# Side-chain swaps in a minibinder against an Asp23/Gls24 family protein

The binder covers a surface made of an exposed β-strand, the helix beside it and nearby loops. This surface belongs to an Asp23/Gls24 family envelope stress response protein from Actinomycetes, whose sequence here may represent a single domain. All structures are computed, as is every judgement of whether a change raises, lowers or preserves binding.

Target sequence: MSSINPQPHLIDGVDVPGVAEAVRACPGVADLDEGLAGSVVSYLPGSRVPGVRVDAERVTVQIRAQWGVPVAELGRHVRAAVSPLVGGRTVDVVVSDIDTPASDGADSPGAG

Starting binder, 64 residues: MKLLYTVKLYLFYKKTGSKLAFTFNTTDEKLADRAFLIYVSIFQSARDEDYTPRIKFILREEPQ

The two are predicted to dock like this:
């Protein structure tokens, strides 16, 4: 199990895939969202994790919310789920998109 | 500890990029939630070929 690189999934000590899984597990989160410019994204060896960005003093998670969910409450739940994983950093939660009741594969222009 | 909620409206023009149109900050989560829904409703229904409105809701930890 342990190998030559025991922590290939860490960025500055943060388990980025673990953060992404915690976010996706929150009720009301439709998915992570990297935004139009891909400004909220983490790059790992051989992969990228949309919607998670690690900075020196904060972690930012950006999400698309399910329809009908109060976004302030959703943000609090996501922050609480992510906060234990970020090594004492603060957590910013950004809701940048919301599913619509008629969403069946059609998105607004520029959806990433 | 208090949480700060920010609702930002960006107007994204195809040729000139995005412009921040305004920012609304509050510690009242119900007010933040309503502001976000109102802005989304107004700008999604007013969809325009000249620009794409982008509305972000941001929750941030505020130490005091």
């Amino acid at each position: 199990m342990s190998s030559i690189n025991p922590q290939p999934h860490l960025i500055d000590g943060v388990d980025v895939p673990g953060v992404a899984e915690a976010v996706r597990a929150c009720p009301g989160v439709a998915d992570l969202d990297e935004g139009l410019a891909g400004s909220v994204v983490s790059y790992l060896p051989g992969s990228r994790v949309p919607g998670v960005r690690v900075d020196a003093e904060r972690v930012t998670v950006q999400i698309r919310a399910q329809w009908g969910v109060p976004v302030a409450e959703l943000g609090r739940h996501v922050r609480a789920a992510v906060s234990p994983l970020v090594g004492g950093r603060t957590v910013d939660v950004v809701v940048s998109d919301i599913d619509t009741p008629a969403s069946d594969g059609a998105d607004s222009p520029g959806a990433g | 500890m208090k949480l700060l909620y920010t609702v930002k409206l960006y107007l994204f023009y195809k040729k000139t990029g995005s412009k921040l149109a305004f920012t609304f900050n509050t510690t009242d989560e119900k007010l933040a939630d309503r502001a976000f829904l109102i802005y989304v409703s107004i700008f999604q229904s007013a969809r325009d070929e000249d620009y794409t409105p982008r509305i972000k809701f941001i929750l941030r930890e505020e130490p005091q």

At the outset, the binder's third strand pairs with the target strand at Val93 and Val95. Its helix and first strand also contact the target, around Val71, Ala72, Arg76 and Arg79. Each mutant carries one swap in the binder and is compared with the current lead, initially the starting design.

1. The swap p.Phe57Asp, in the binder's third strand, is predicted to weaken binding greatly. Phe57 rests against target Val71, Ala72 and Val95, and its backbone hydrogen-bonds to that of Val95. With aspartate, no reliable bound arrangement emerges, so new contacts cannot be assigned. A small, charged group is probably a poor substitute for a ring on this nonpolar patch. Phe57 stays.

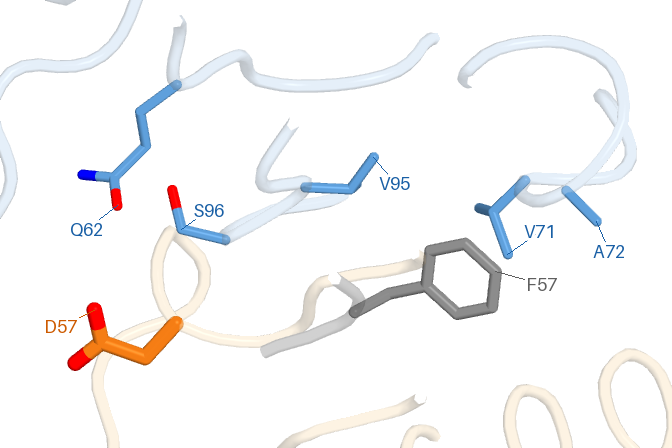
The p.Phe57Asp mutant laid onto the earlier design's pose near target Val71, Ala72 and Val95, with the old side chain gray, the new one orange and target residues blue. These views use one predicted model apiece and draw its polar contacts as dashes; the text follows the consensus of the predictions, so the two can differ.

2. Taken alone, p.Leu59Gln may well bind more tightly than the current lead, according to the prediction. Leu59, on the same strand, lies against target Gly75 and Arg76. Glutamine keeps the Gly75 contact and the backbone pairing with Val93, and adds hydrogen bonds to the target backbone at Ala72 and Arg76. It also packs against Arg79 and bonds to it through both side chain and backbone. Elsewhere, binder Met1 gains contact with Arg79, while binder Tyr5 loosens from Ala72. The amide seems to exploit polar partners that leucine cannot, and this mutant becomes the lead.

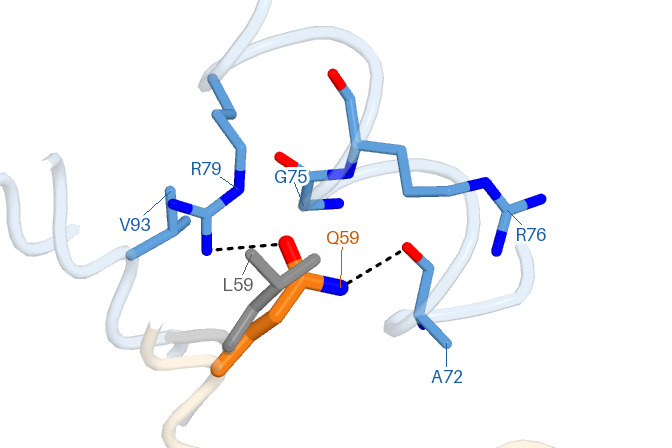
The p.Leu59Gln swap with target Ala72, Gly75, Arg76, Arg79 and Val93.

3. Swap in p.Arg60Lys and the binder is expected to bind much like the current lead. Either side chain at this third-strand position touches target Asp92 and sits near the like charge of target Arg58. Lysine apparently preserves the same balance of attraction and repulsion. Arg60 is retained.

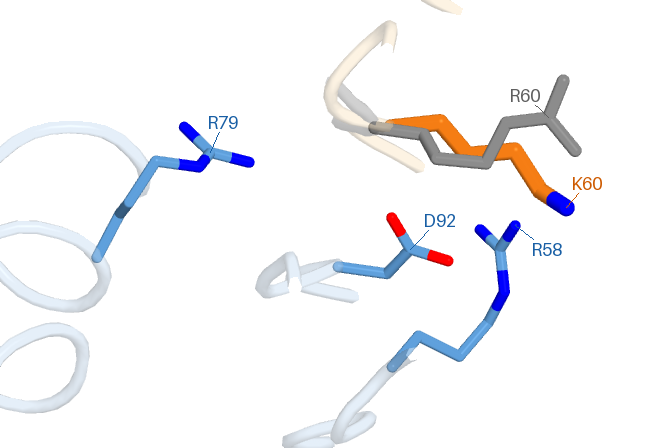
The p.Arg60Lys swap with target Arg58, Arg79 and Asp92.

4. Carrying p.Tyr5Thr, the binder has about the same predicted affinity as the current lead. Tyr5, on the first strand, only grazes target Ala72, and threonine makes no lasting contact. Binder Glu29 gains packing against target Arg76, while binder Met1 leaves Arg79. The ring seems to contribute little to this interface, and the swap is not kept.

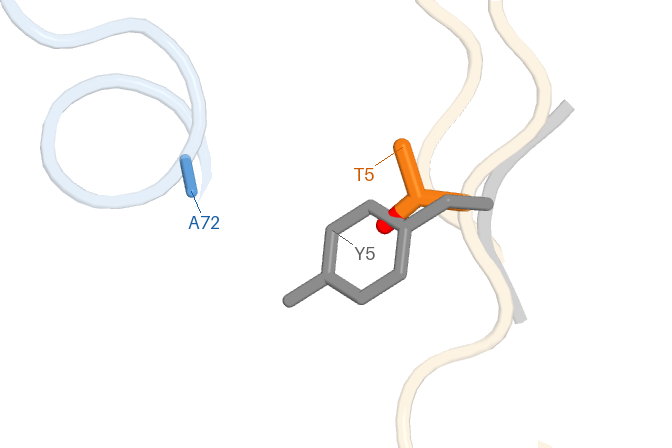
The p.Tyr5Thr swap with target Ala72.

5. In the p.Glu29Leu mutant, predicted recognition of the target is poorer than in the current lead. From the binder's helix, Glu29 packs against target Ala72 and forms a salt bridge with Arg76. Leucine keeps the packing but cannot pair with the charge, which suggests that nonpolar contact alone is insufficient here. Glu29 stays.

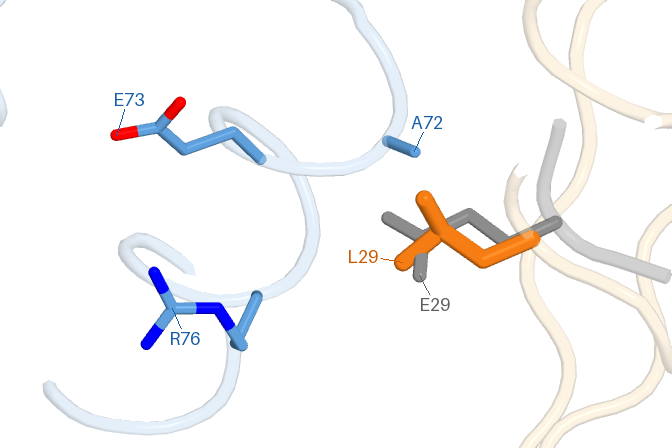
The p.Glu29Leu swap with target Ala72, Glu73 and Arg76.

6. The binder is altered by p.Pro53Ala, and its modelled grip on the target tightens. Neither residue has a persistent target contact, so the contacts do not explain the gain. Proline lacks a backbone amide hydrogen and restricts backbone shape, and alanine might let the third strand settle more favorably. The swap joins Gln59 in the lead.

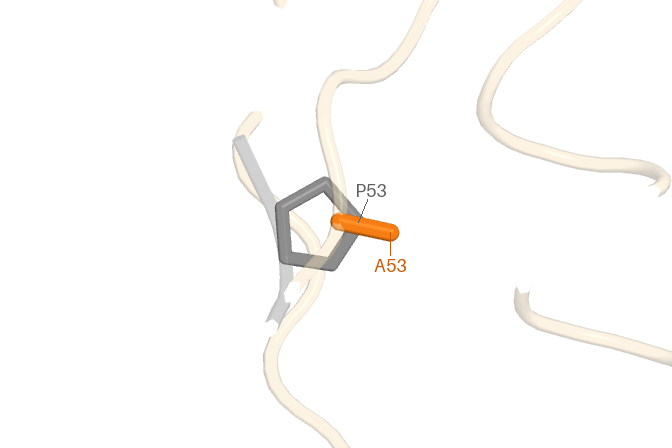
The p.Pro53Ala swap, with no target residue near enough to be drawn.

7. The third-strand swap p.Ile58Thr is predicted to weaken binding. Ile58 packs against target Val94, whereas threonine only brushes Val93 and Val94. Binder Lys56 shifts from target Ser96 to Val94, and binder Phe57 gains contact with Val95. Threonine is branched like isoleucine, but smaller and more polar, and probably covers the valine less well. Ile58 is retained.

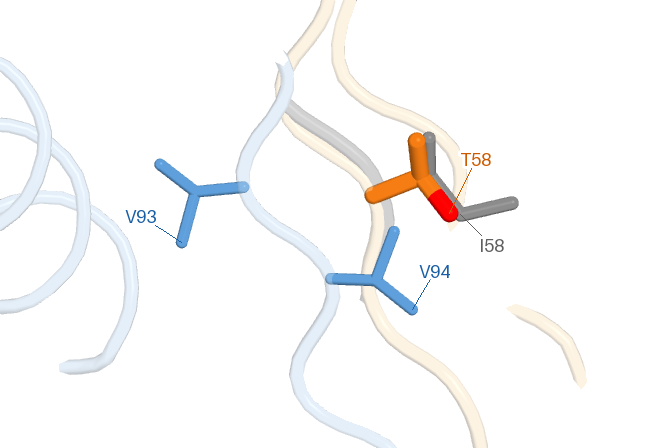
The p.Ile58Thr swap with target Val93 and Val94.

8. On its own, p.Arg47Lys may well bind as tightly as the current lead, by computation. Arg47, in the binder's helix, makes only glancing contact with target Thr100, and lysine has no stable partner. Little appears to be at stake in that contact at this stage. The lead is unchanged.

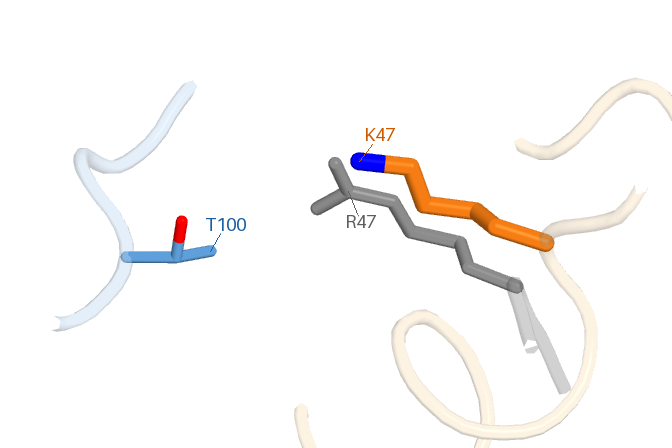
The p.Arg47Lys swap with target Thr100.

9. With p.Phe57Val swapped in, the design ends up a weaker predicted binder. Phenylalanine packs against target Val71 and Ala72. Valine keeps Val71 and the backbone pairing with Val95, but loses Ala72. Binder Tyr5 picks up Ala72, and a hydrogen bond from binder Gln59 moves from the Ala72 backbone to that of Val71. Together with the aspartate mutant, this suggests that the site needs bulk as well as nonpolar character. Phe57 stays.

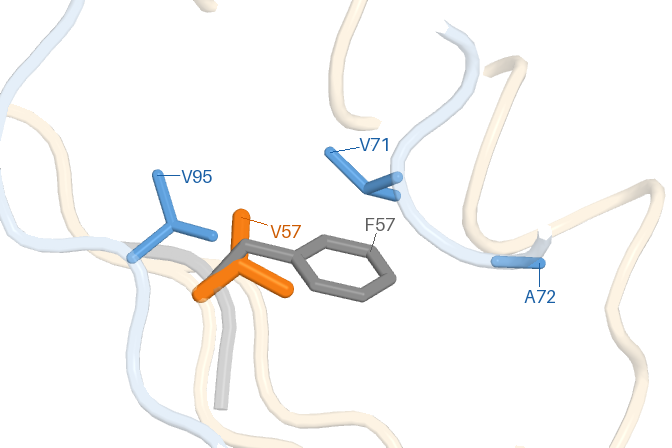
The p.Phe57Val swap with target Val71, Ala72 and Val95.

10. Carrying p.Leu3Phe, the binder is expected to be weaker than the current lead. Leu3, on the first strand, lies against target Arg79, and phenylalanine reaches both Arg76 and Arg79. Elsewhere, binder Gln44 loses contact with target Trp67. The added local contact brings no benefit, and the distant loss is only a possible explanation. The swap is dropped.

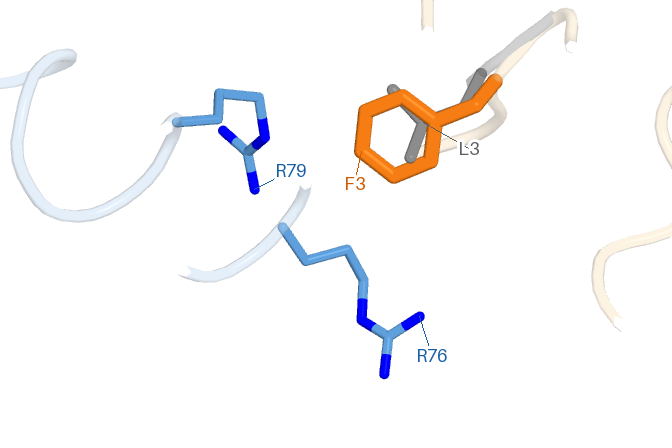
The p.Leu3Phe swap with target Arg76 and Arg79.

11. In the p.Phe57Trp mutant, modelled recognition of the target is improved. Where phenylalanine touches target Val71 and Ala72, tryptophan spans Val71, Gly75 and Val95 and preserves the backbone pairing. Glycine has no side chain, so Gly75 plausibly leaves room for the larger ring between the target's helix and strand. Binder Arg47 gains a hydrogen bond to Thr100, and binder Arg60 packs against target Arg58. In exchange, binder Asp33 and Gln59 lose their bonds to the Ala72 backbone, and Gln59 gives up Gly75. Trp57 is carried forward with Ala53 and Gln59.

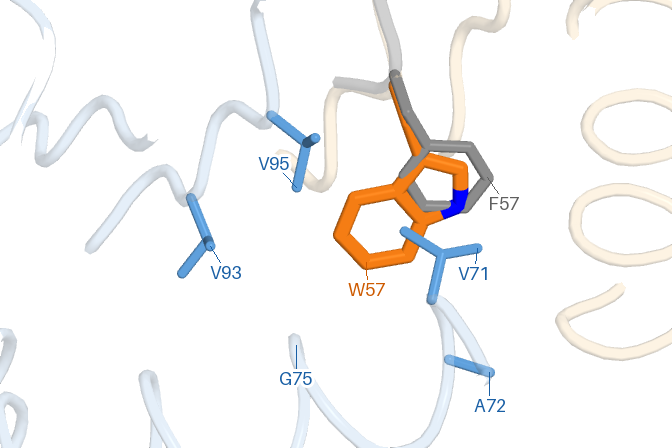
The p.Phe57Trp swap with target Val71, Ala72, Gly75, Val93 and Val95.

12. The binder is altered by p.Glu29Asp, and its predicted grip loosens. In the current lead, Glu29 packs against target Ala72 without a steady salt bridge. The shorter aspartate pairs with target Arg76 but loses that packing. Binder Asp33 and Gln59 regain contacts at Ala72 and Gly75, while binder Gln44, Arg47 and Ile55 lose Trp67, Thr100 and Ile98, respectively. Given the leucine result, glutamate may be favored because it combines length with negative charge. It stays.

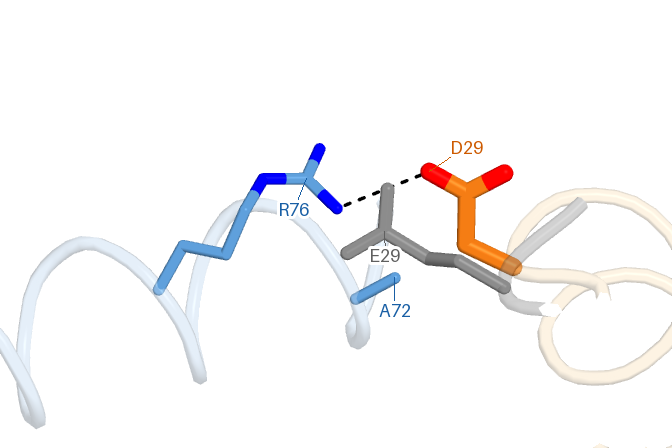
The p.Glu29Asp swap with target Ala72 and Arg76.

13. The swap p.Leu3Phe, now made alongside Trp57, leaves predicted binding essentially as it is. Leucine here only skims target Arg79. Phenylalanine packs against it, while binder Met1 loses that contact. Binder Gln44 gains Thr100, and binder Arg60 forms a salt bridge with Asp92. The effect of this swap thus seems to depend on its background, though neither setting shows a gain. Leu3 is retained.

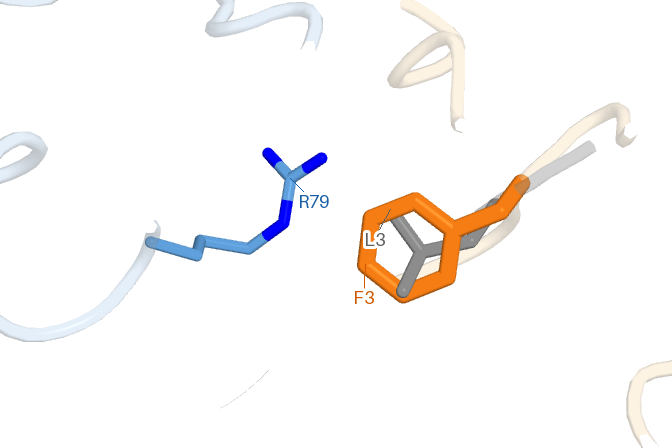
The p.Leu3Phe swap with target Arg79.

14. Taken alone, p.Leu3Asp may well bind less tightly than the current lead, as modelled. Aspartate replaces leucine's faint contact with a salt bridge to target Arg79. However, binder Met1 loses Arg79, Gln59 loses its backbone hydrogen bond to that arginine, and Trp57 loses Gly75. The new charge pair may disturb a more valuable arrangement already in place. The swap is not kept.

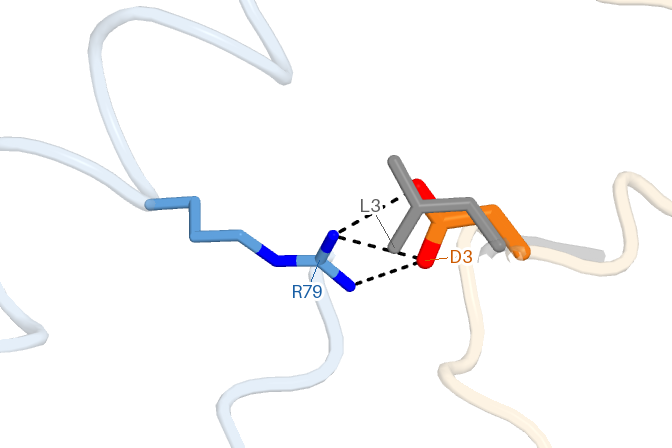
The p.Leu3Asp swap with target Arg79.

15. Swap in p.Val40Phe and the binder is predicted to end up weaker. Val40, in the binder's helix, rests on target Trp67, and phenylalanine touches Ile98 as well. At the same time, binder Ile55 loses Ile98 and binder Arg47 loses its bond to Thr100. The ring probably crowds a region that is already adequately filled. Val40 stays.

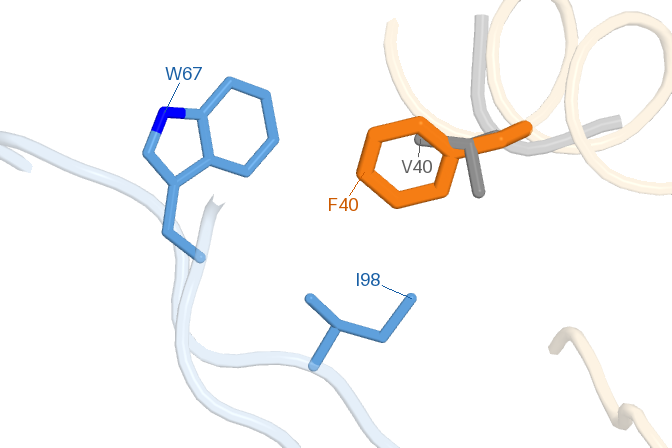
The p.Val40Phe swap with target Trp67 and Ile98.

16. Carrying p.Arg54Asp, the binder is probably weaker than the current lead, according to the model. Both residues, at this third-strand position, touch target Leu36. Binder Gln59 regains Gly75, but binder Val40 and Gln44 lose Trp67, and Arg47 loses Thr100. The local contact does not explain the decline, although the charge reversal might unsettle how the binder's helix sits. Arg54 is retained.

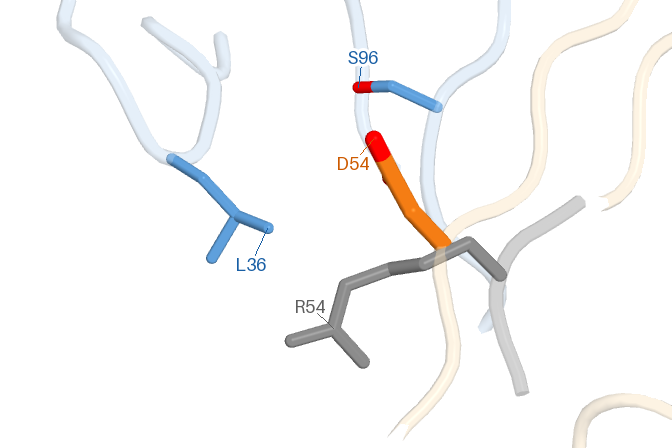
The p.Arg54Asp swap with target Leu36 and Ser96.

17. In the p.Thr52Ile mutant, predicted recognition is about equal to that of the current lead. Neither side chain, early in the third strand, engages the target consistently, so the added nonpolar surface appears to have no partner. The lead is unchanged.

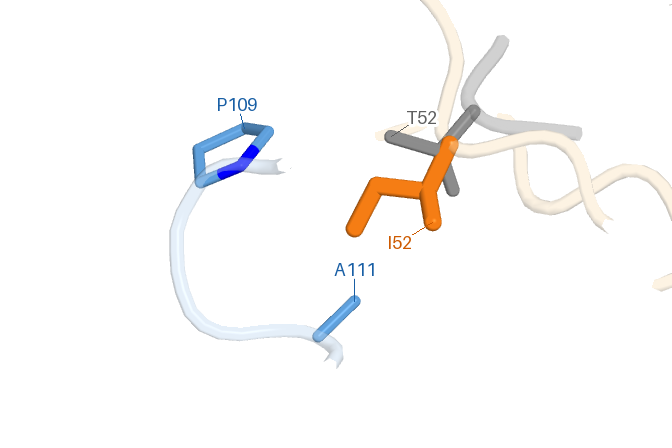
The p.Thr52Ile swap with target Pro109 and Ala111.

18. The binder is altered by p.Glu61His, and its computed grip loosens. Glu61, at the far end of the third strand, forms a salt bridge with target Arg79, packs against Thr90 and hydrogen-bonds to the Val91 backbone. Its own backbone bonds to target Arg58 and Asp92. Histidine adds packing on Val91 and a side-chain bond to Asp92, but loses the links to Arg79 and Arg58. Binder Met1 and Gln59 also lose contacts with Arg79, and Arg60 loses its packing on Arg58. New contacts from binder Phe43, Trp57 and Gln59 do not make up the difference, which suggests that the acid helps organize the interface around Arg79. Glu61 stays.

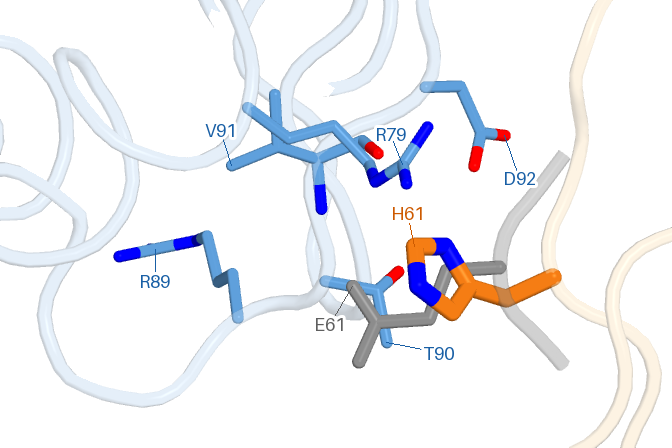
The p.Glu61His swap with target Arg79, Thr90, Val91 and Asp92.

## The final design

The best design overall combines p.Pro53Ala, p.Phe57Trp and p.Leu59Gln. It is predicted to bind far better than the starting design, and its interface is modelled with confidence.

Final sequence: MKLLYTVKLYLFYKKTGSKLAFTFNTTDEKLADRAFLIYVSIFQSARDEDYTARIKWIQREEPQ

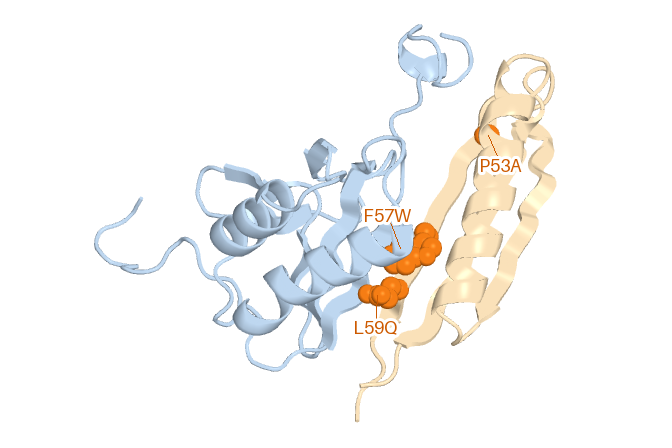
The whole final complex, with the target pale blue, the binder pale orange and the side chains that differ from the start as orange spheres.

## What the target wants from a binder

The predictions favor a binder strand that pairs with the target backbone at Val93 and Val95. Along it, binder position 57 does best with a large aromatic, tryptophan above phenylalanine, covering target Val71, Gly75 and Val95. Position 58 favors nonpolar isoleucine against target Val94. Glutamine at 59 and glutamate at 61 supply hydrogen bonds and a salt bridge to target Arg79. Alanine is preferred to proline at 53, and arginine to aspartate at 54, for reasons the direct contacts leave open.

On the binder's helix, the predictions favor glutamate at 29, beside target Ala72 and Arg76, and compact valine at 40, against target Trp67. Binder positions 5, 47, 52 and 60 tolerate the swaps tried.

Changes to avoid are a small or charged residue at binder position 57, a smaller polar one at 58, a ring at 40 and loss of the acid at 61. Aspartate at 3 or 29 is also disfavored: each makes a new salt bridge, yet other contacts are lost and predicted binding falls.